# Substitutions in a nanobody against a bacterial cytoplasmic protein

The target was a bacterial cytoplasmic protein, or possibly one domain of it: MKSTYLPYSGREGEIKNKVLFERCVTGTLCRWHEYGNKDYHAKYVGEIENGKPYGQGKLTFPNGNKYEGEWKDGKYDGQGTITFSNGDKLVGEYKDGKPWNVKGYDKNENITNKVVNGKKIKN

The starting nanobody, numbered sequentially along its chain, was: DVQLVESGGGLVQPGGSLRLSCAASESFFILYDMAWYRQGPGEQRELVAVISSSGSTTYADSVKGRFTISRDNAKNMVYLLMSNLRPEDTAVYYCNRKDFFPWGQGTQVTVSS

A model of the two together, with the target as the first chain:
Amino acid sequence: MKSTYLPYSGREGEIKNKVLFERCVTGTLCRWHEYGNKDYHAKYVGEIENGKPYGQGKLTFPNGNKYEGEWKDGKYDGQGTITFSNGDKLVGEYKDGKPWNVKGYDKNENITNKVVNGKKIKN
Amino acid sequence: DVQLVESGGGLVQPGGSLRLSCAASESFFILYDMAWYRQGPGEQRELVAVISSSGSTTYADSVKGRFTISRDNAKNMVYLLMSNLRPEDTAVYYCNRKDFFPWGQGTQVTVSS
């Protein structure tokens, strides 16, 4: 049996990384929780420090959008890639939870936009 | 944390137009599908329009052809352009992530003859 490729089974907690869910309570307060439902909550899988994403990890939203890359104190920060559910990507440097120096690509890998020092630049 | 501030409401005559704005200050905005909801006097809150993170839009049947949702990911803004307004469009309008439960204060739209 090949061990190098297995589809994700959908079971929580079976992967080696720690799992968190972004859950929001009444009001505007959102926090990271160990329990949640991927159909309703963004699901994080990766390294954790002080109960928050920190280091390498992946956040997947119920709409299929995701971020993979570096994290600091619960926010994406460093090198990473946003992949949208339609196949578009935003690749590069993120800072304090925002695209900072990134290039956008459509599903055919054509450059569609850029963000330089936090500001979107027309193609 | 997610903070959403709705603005642009007001009093308008039937047939008039109004543009609502929604300012978001949070880091995950570009990944969210965003929506406008409304709640009229004595009514349940209803979904009015959705714009996906990629820009695709959908509308409630009651507003199709009259309302336009749009977004500006560089400014973290969502807009609702309302045209040909009717008294039944009178409501508090709320901007939020689609299917997100915490709600802001909203912005009042009143259409009176």

All structures and binding effects described here were computed, not measured.

Step 1. Ser53Ile changed CDR2 of the starting binder, which could not be placed reliably on the target. The resulting complex was likely looser than the parent's, and serine stayed. The variant could not be placed either, so no contacts explained the result.

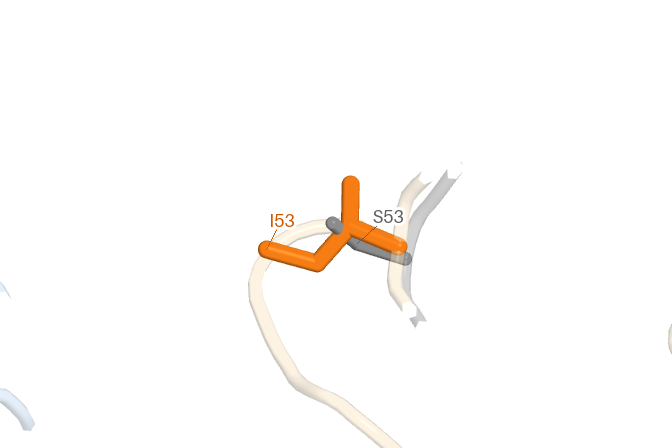
Ser53Ile, with the old binder overlaid on the new pose, shows the old side chain in gray and the new in orange, with no target residue (blue in close-ups) near enough to draw. These views use one predicted model apiece and draw its polar contacts as dashes; the text follows the consensus of the predictions, so the two can differ.

Step 2. Tyr32Ile altered a CDR1 residue whose contacts were likewise unknown. Predicted binding was enhanced, and this variant became the parent. The binder now had a defined pose, with Ile32 against Phe61 on a target strand. The compact, nonpolar isoleucine probably fitted that ring better than tyrosine had.

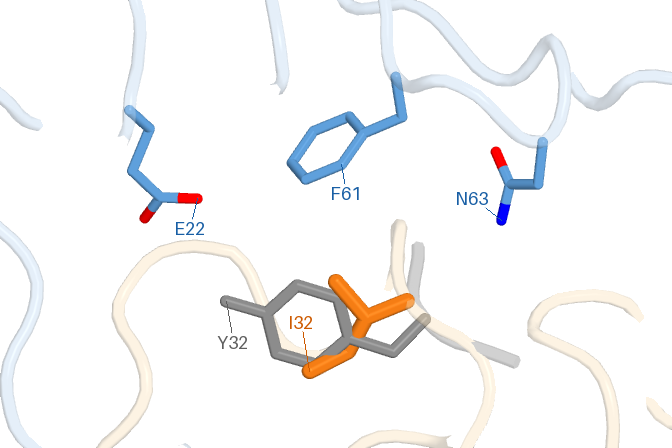
Tyr32Ile is shown with target Glu22, Phe61 and Asn63.

Step 3. Phe101Gln replaced a CDR3 ring that only grazed target Val25. In short, binding was likely better, and the substitution was kept. Gln101 made no lasting target contact, so the interface offered no direct explanation. A polar side chain may simply have suited a position with little to bury.

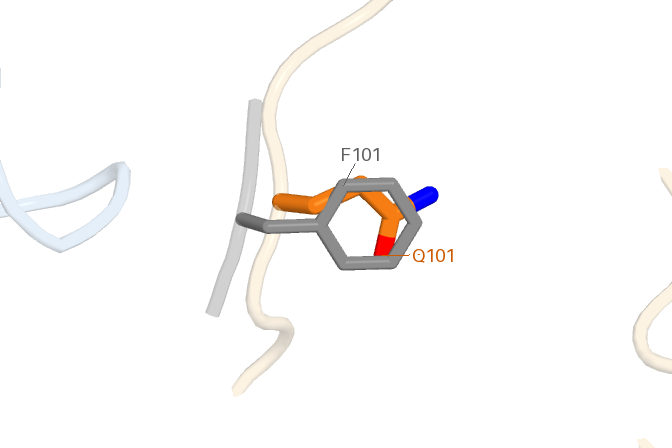
Phe101Gln is shown with no target residue close enough to draw.

Step 4. Ile30Lys and Arg97Tyr came together. In CDR1, Ile30 had rested on target Ile82 and Pro99, while Arg97 in CDR3 had formed a salt bridge with target Glu22. The variant was predicted to perform far worse than the parent and was dropped. It had no reliable pose. A charge in a nonpolar patch, the loss of arginine, or both could have been responsible.

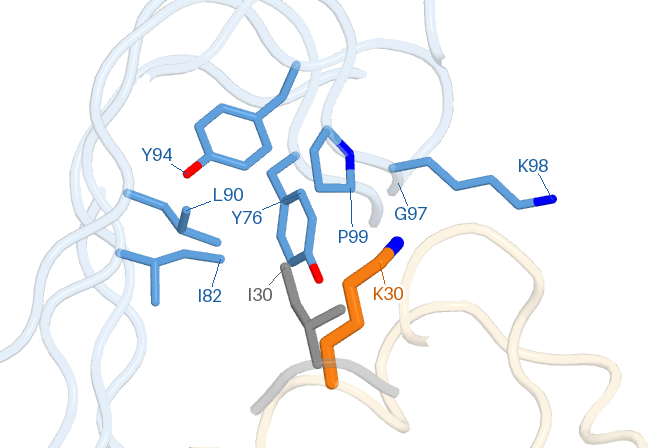
Ile30Lys is overlaid on the parent's pose near target Tyr76, Ile82, Leu90 and Pro99.

Step 5. Glu26Asp shortened a CDR1 side chain lying near the similarly charged target Glu22. In the prediction, this binder performed like the parent, which was retained. Asp26 still faced Glu22, so any repulsion presumably remained. Elsewhere, binder Ser53 lost its packing against target Phe84.

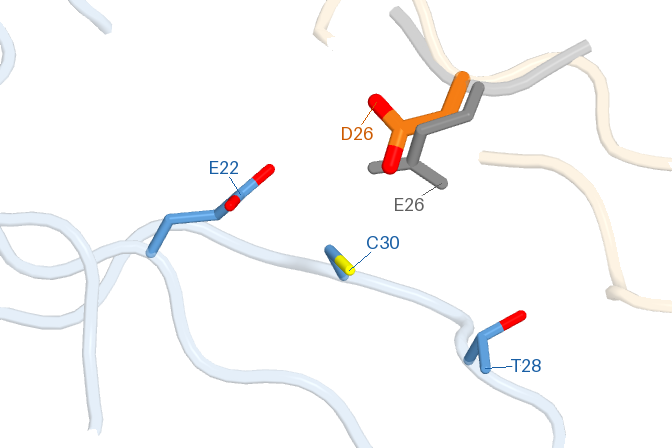
Glu26Asp is shown with target Glu22, Thr28 and Cys30.

Step 6. Ile30Tyr changed only the residue resting on target Ile82 and Pro99. The complex was likely far looser than the parent's, so isoleucine stayed. No dependable pose emerged. This nonpolar patch on the target's strands seemed to prefer a compact aliphatic group to a longer one with a polar tip.

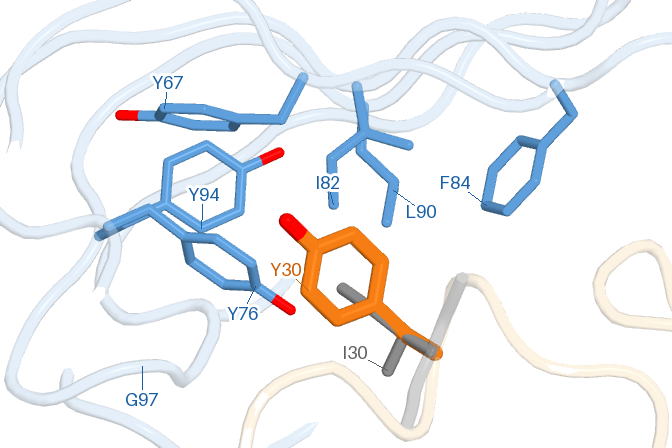
Ile30Tyr is overlaid on the parent's pose near target Tyr76, Ile82, Phe84 and Leu90.

Step 7. Leu31Tyr replaced a CDR1 leucine nestled among target Phe61, Asn65, Tyr76 and Ile82, with its backbone hydrogen-bonded to target Asn63 and Asn65. Predicted binding was greatly diminished, and the parent stood. The variant's placement was uncertain. With the backbone pinned by hydrogen bonds, there may have been little freedom to accommodate a differently shaped side chain.

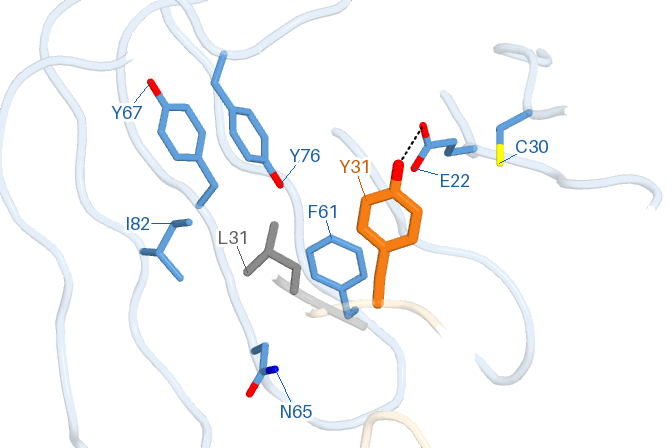
Leu31Tyr is shown with target Phe61, Asn65, Tyr76 and Ile82.

Step 8. Glu26Tyr exchanged the acid beside target Glu22 for a neutral aromatic residue. The upshot was likely better binding, and this became the parent. Tyr26 hydrogen-bonded to Glu22 and packed against it and target Thr28 and Cys30. Turning a repulsion into a hydrogen bond and added packing apparently outweighed the loss of binder Arg97's salt bridge to Glu22.

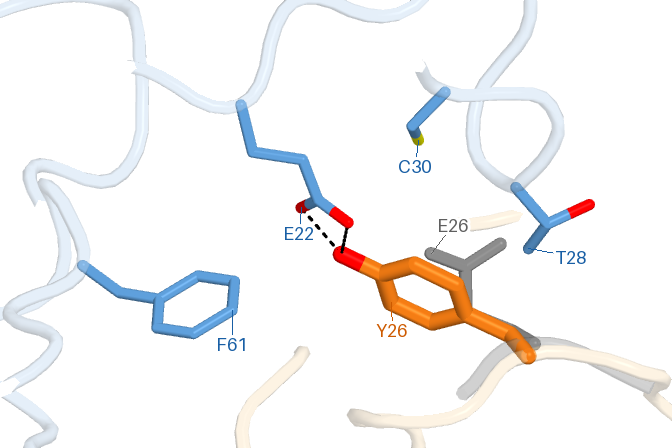
Glu26Tyr is shown with target Glu22, Thr28, Cys30 and Phe61.

Step 9. Ser53Arg replaced a serine that now hydrogen-bonded to target Asn65 and touched target Phe84. The variant was expected to perform far worse than the parent and was discarded. It could not be positioned with confidence. Since isoleucine had also fared worse here, the site probably favored a small polar side chain.

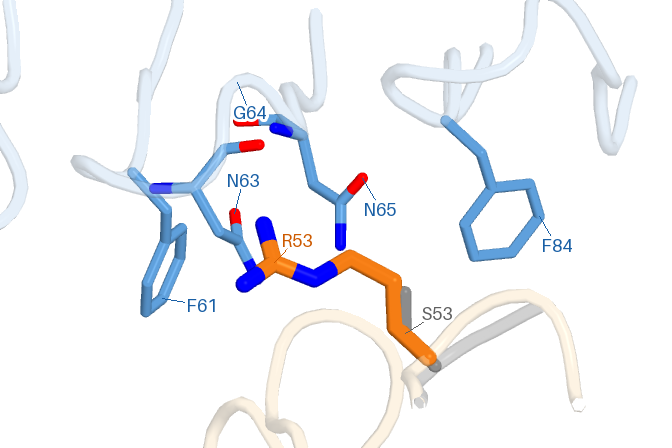
Ser53Arg is overlaid on the parent's pose near target Asn63, Asn65 and Phe84.

Step 10. Leu31Trp was paired with Ser54Asn in CDR2. Leu31 had lain against target Phe61, Asn65 and Ile82, and Ser54 had hydrogen-bonded to target Asn86. As modelled, this binder underperformed the parent by a wide margin, and neither substitution was kept. Its pose was unresolved. A poorly fitting tryptophan was a plausible cause, but its effect could not be separated from the asparagine's.

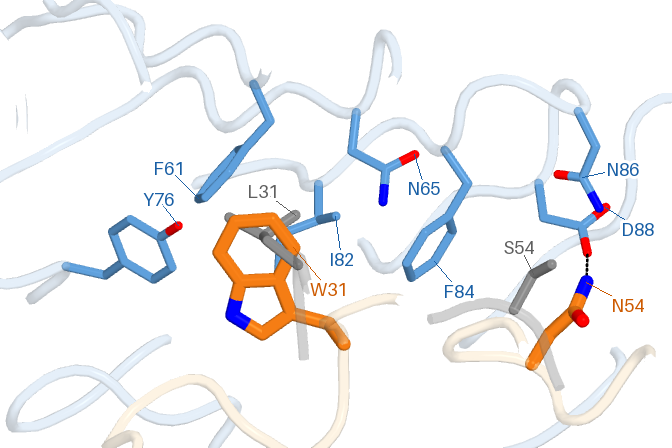
Leu31Trp and Ser54Asn are shown with target Phe61, Asn65, Ile82, Phe84 and Asn86.

Step 11. Leu31Tyr was tried on the parent carrying Tyr26, where the leucine touched target Phe61, Asn65 and Ile82. The complex was likely much looser than the parent's, and leucine remained. Again there was no trustworthy pose, suggesting a local mismatch that the change at binder position 26 could not offset.

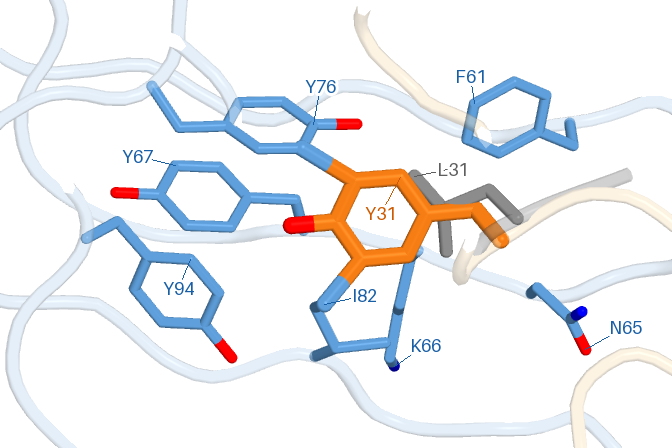
Leu31Tyr is shown with target Phe61, Asn65, Tyr67 and Ile82.

Step 12. Ser27Tyr and Ser54Val were made together. The backbone of Ser27 in CDR1 had hydrogen-bonded to target Tyr76, and Ser54 had bonded to target Asn86. Computed binding was enhanced, and both were carried forward. Tyr27 kept the backbone bond and leaned on target Lys75, while Val54 traded its hydrogen bond for packing against target Phe84 and Asn86. Either may have helped by burying more surface, but neither was tested alone.

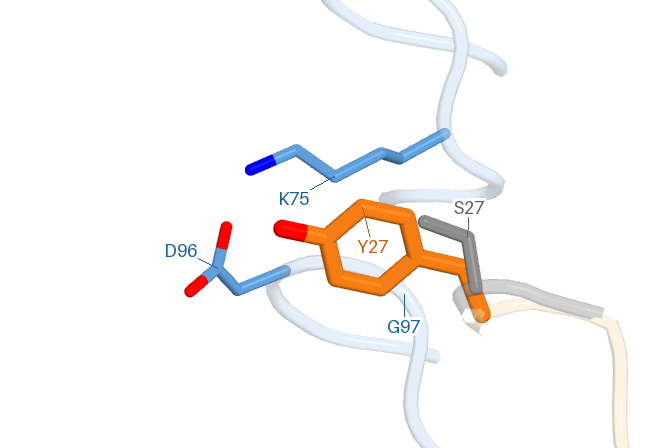
Ser27Tyr is shown with target Lys75, Asp96 and Gly97.

Step 13. Tyr27Leu replaced the ring lying against Lys75 in a target loop. The verdict was likely no change in binding, so tyrosine stayed. Leu27 still touched Lys75, suggesting that this contact did not require a ring. The backbone bond to target Tyr76 disappeared, while binder Leu31 regained contact with Tyr76 and binder Arg97 recovered its salt bridge to target Glu22.

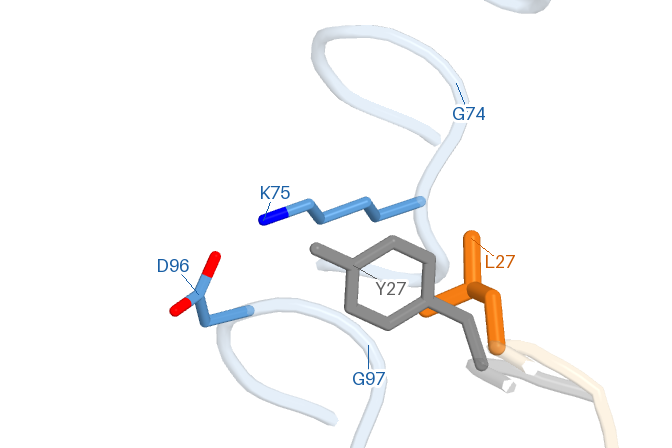
Tyr27Leu is shown with target Gly74, Lys75, Asp96 and Gly97.

Step 14. Leu31Ile swapped the leucine among target Phe61, Asn65 and Ile82 for its isomer. The variant was predicted to perform far worse than the parent and was set aside. Ile31 kept the leucine's contacts and added target Lys66, while binder Tyr27 lost its backbone bond to target Tyr76. These differences did not explain so large a drop, though branching nearer the backbone might have strained the loop.

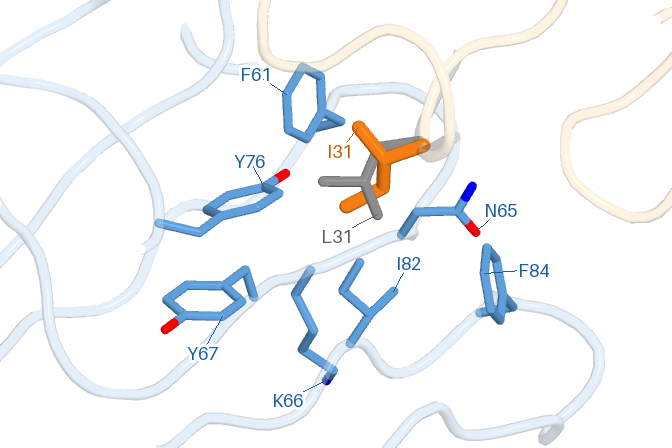
Leu31Ile is shown with target Phe61, Asn65, Lys66 and Ile82.

Step 15. Leu31Phe put a nonpolar ring where leucine met target Phe61, Asn65 and Ile82. This binder underperformed the parent in the prediction and was not kept. Phe31 preserved those contacts and also reached target Lys66, Tyr67 and Tyr76, but binder Asp33 lost its hydrogen bond to target Asn63. The ring may have fitted only by shifting its neighbors, so touching more of the target brought no advantage.

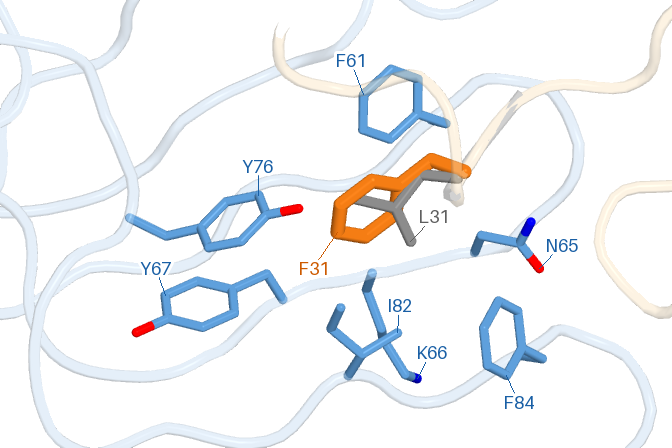
Leu31Phe is shown with target Phe61, Asn65, Tyr67, Tyr76 and Ile82.

Step 16. Tyr27Gln accompanied Phe100Tyr in CDR3. Tyr27 had leaned on target Lys75, and Phe100 had covered target Cys24, Thr26 and Gly27. The complex was likely about as tight as the parent's, and neither was adopted. Gln27 kept the tyrosine's contacts and hydrogen-bonded to the backbone of target Gly74. Tyr100 lost contact with target Thr26, whose backbone gained a bond to binder Asn96. The gains and losses may have balanced.

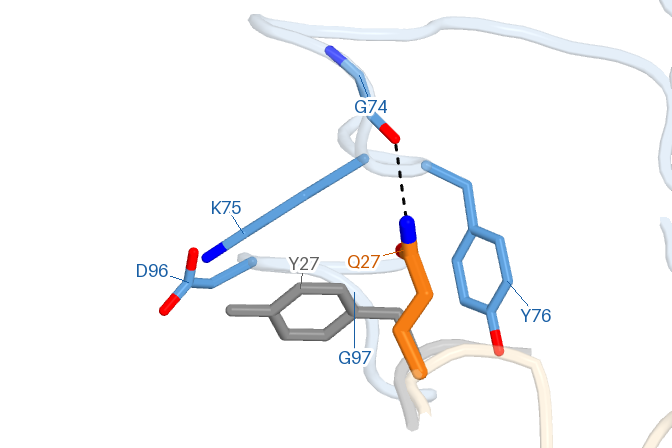
Tyr27Gln is shown with target Gly74, Lys75 and Tyr76.

Step 17. Tyr26Arg placed a positive charge where tyrosine had bonded to target Glu22 and lain against target Thr28 and Cys30. Modelled binding was sharply diminished, and tyrosine was retained. No reliable pose was found. A charge opposite to Glu22 was apparently not enough, perhaps because the site favored a flat ring for packing.

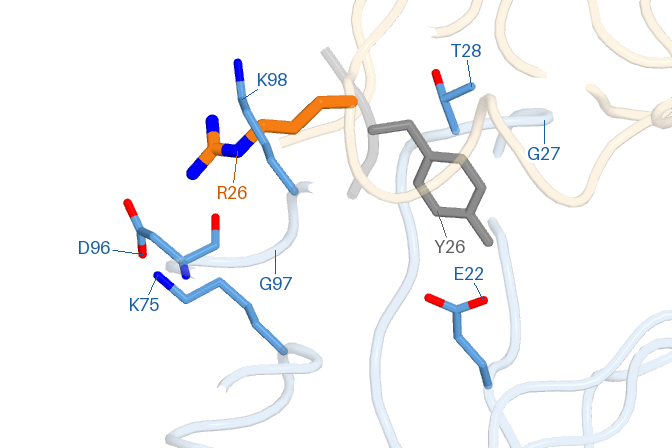
Tyr26Arg is overlaid on the parent's pose near target Glu22, Gly27 and Thr28.

Step 18. Tyr26Asp and Tyr27Asn replaced the ring against target Glu22, Thr28 and Cys30 and the ring against target Lys75. In brief, binding was likely far worse, and the parent stood. The variant had no settled placement. Lost packing and renewed repulsion from Glu22 were plausible causes, though each substitution's share was unknown.

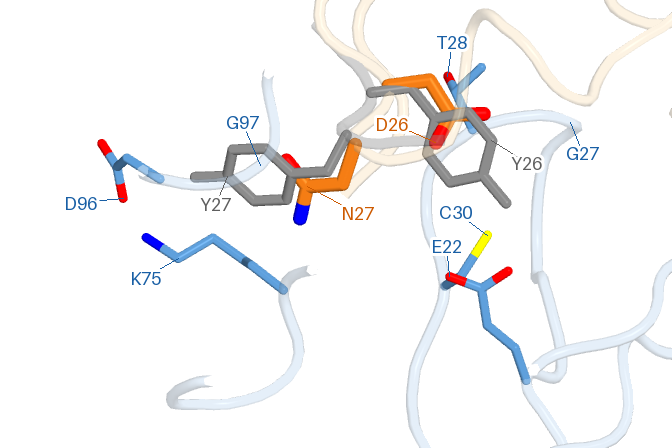
Tyr26Asp and Tyr27Asn are overlaid on the parent's pose near target Glu22, Thr28, Cys30 and Lys75.

Step 19. Arg97Gln shortened and neutralized a residue that touched target Gly27 and hydrogen-bonded to its backbone. The variant was expected to perform far worse than the parent, so arginine stayed. Gln97 had no persistent target contact. Binder Leu4 also lost target Thr28, and binder Tyr26 lost both its bond and its packing with target Glu22. Arginine probably braced this region even without a salt bridge.

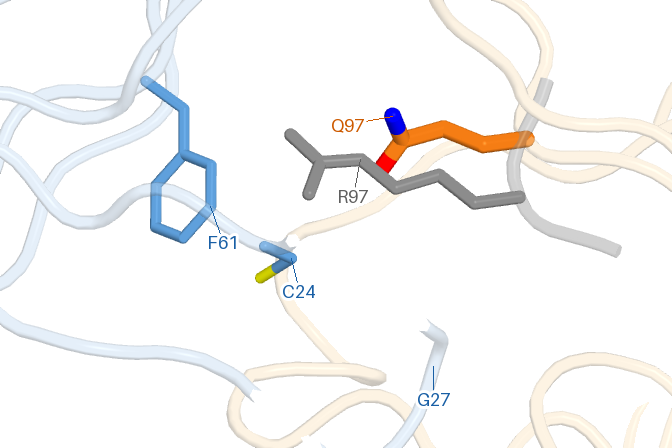
Arg97Gln is shown with target Cys24, Gly27 and Phe61.

The best design was the parent from step 12, carrying Glu26Tyr, Ser27Tyr, Tyr32Ile, Ser54Val and Phe101Gln. It had a confidently modelled interface and was predicted to bind far better than the start.

Its sequence was: DVQLVESGGGLVQPGGSLRLSCAASYYFFILIDMAWYRQGPGEQRELVAVISSVGSTTYADSVKGRFTISRDNAKNMVYLLMSNLRPEDTAVYYCNRKDFQPWGQGTQVTVSS

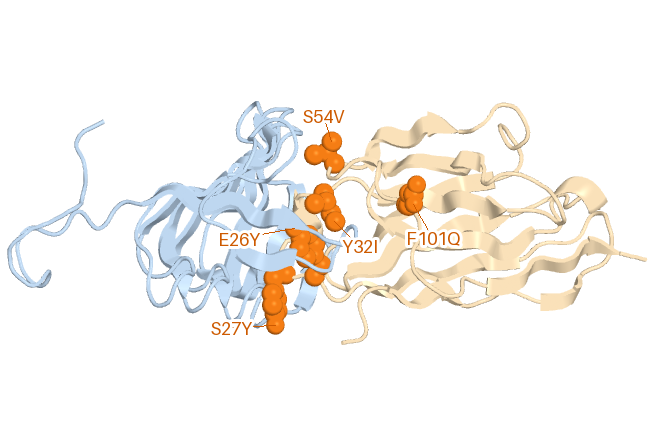
The final complex is shown with the target in pale blue, the binder in pale orange and the substituted side chains as orange spheres.

Overall, the predictions favored a largely nonpolar CDR1 fitted closely to the target's strands. Binder Ile30 lay against target Ile82 and Pro99, and binder Leu31 and Ile32 against target Phe61, with leucine preferred over every alternative tried at 31. Binder Phe28, never varied, met a patch including target Trp32, Leu59 and Trp71. Binder position 26 did best with a neutral ring able to hydrogen-bond to target Glu22, whereas position 27 was more tolerant.

Around this core, the predictions favored a binder with a small polar residue at 53, arginine at 97 to reach the target's loop backbone, and glutamine over phenylalanine at 101. Valine at 54 was supported only as part of a pair. They argued against either charge at 26, bulky replacements at 30 or 53, and even subtle changes of shape at 31.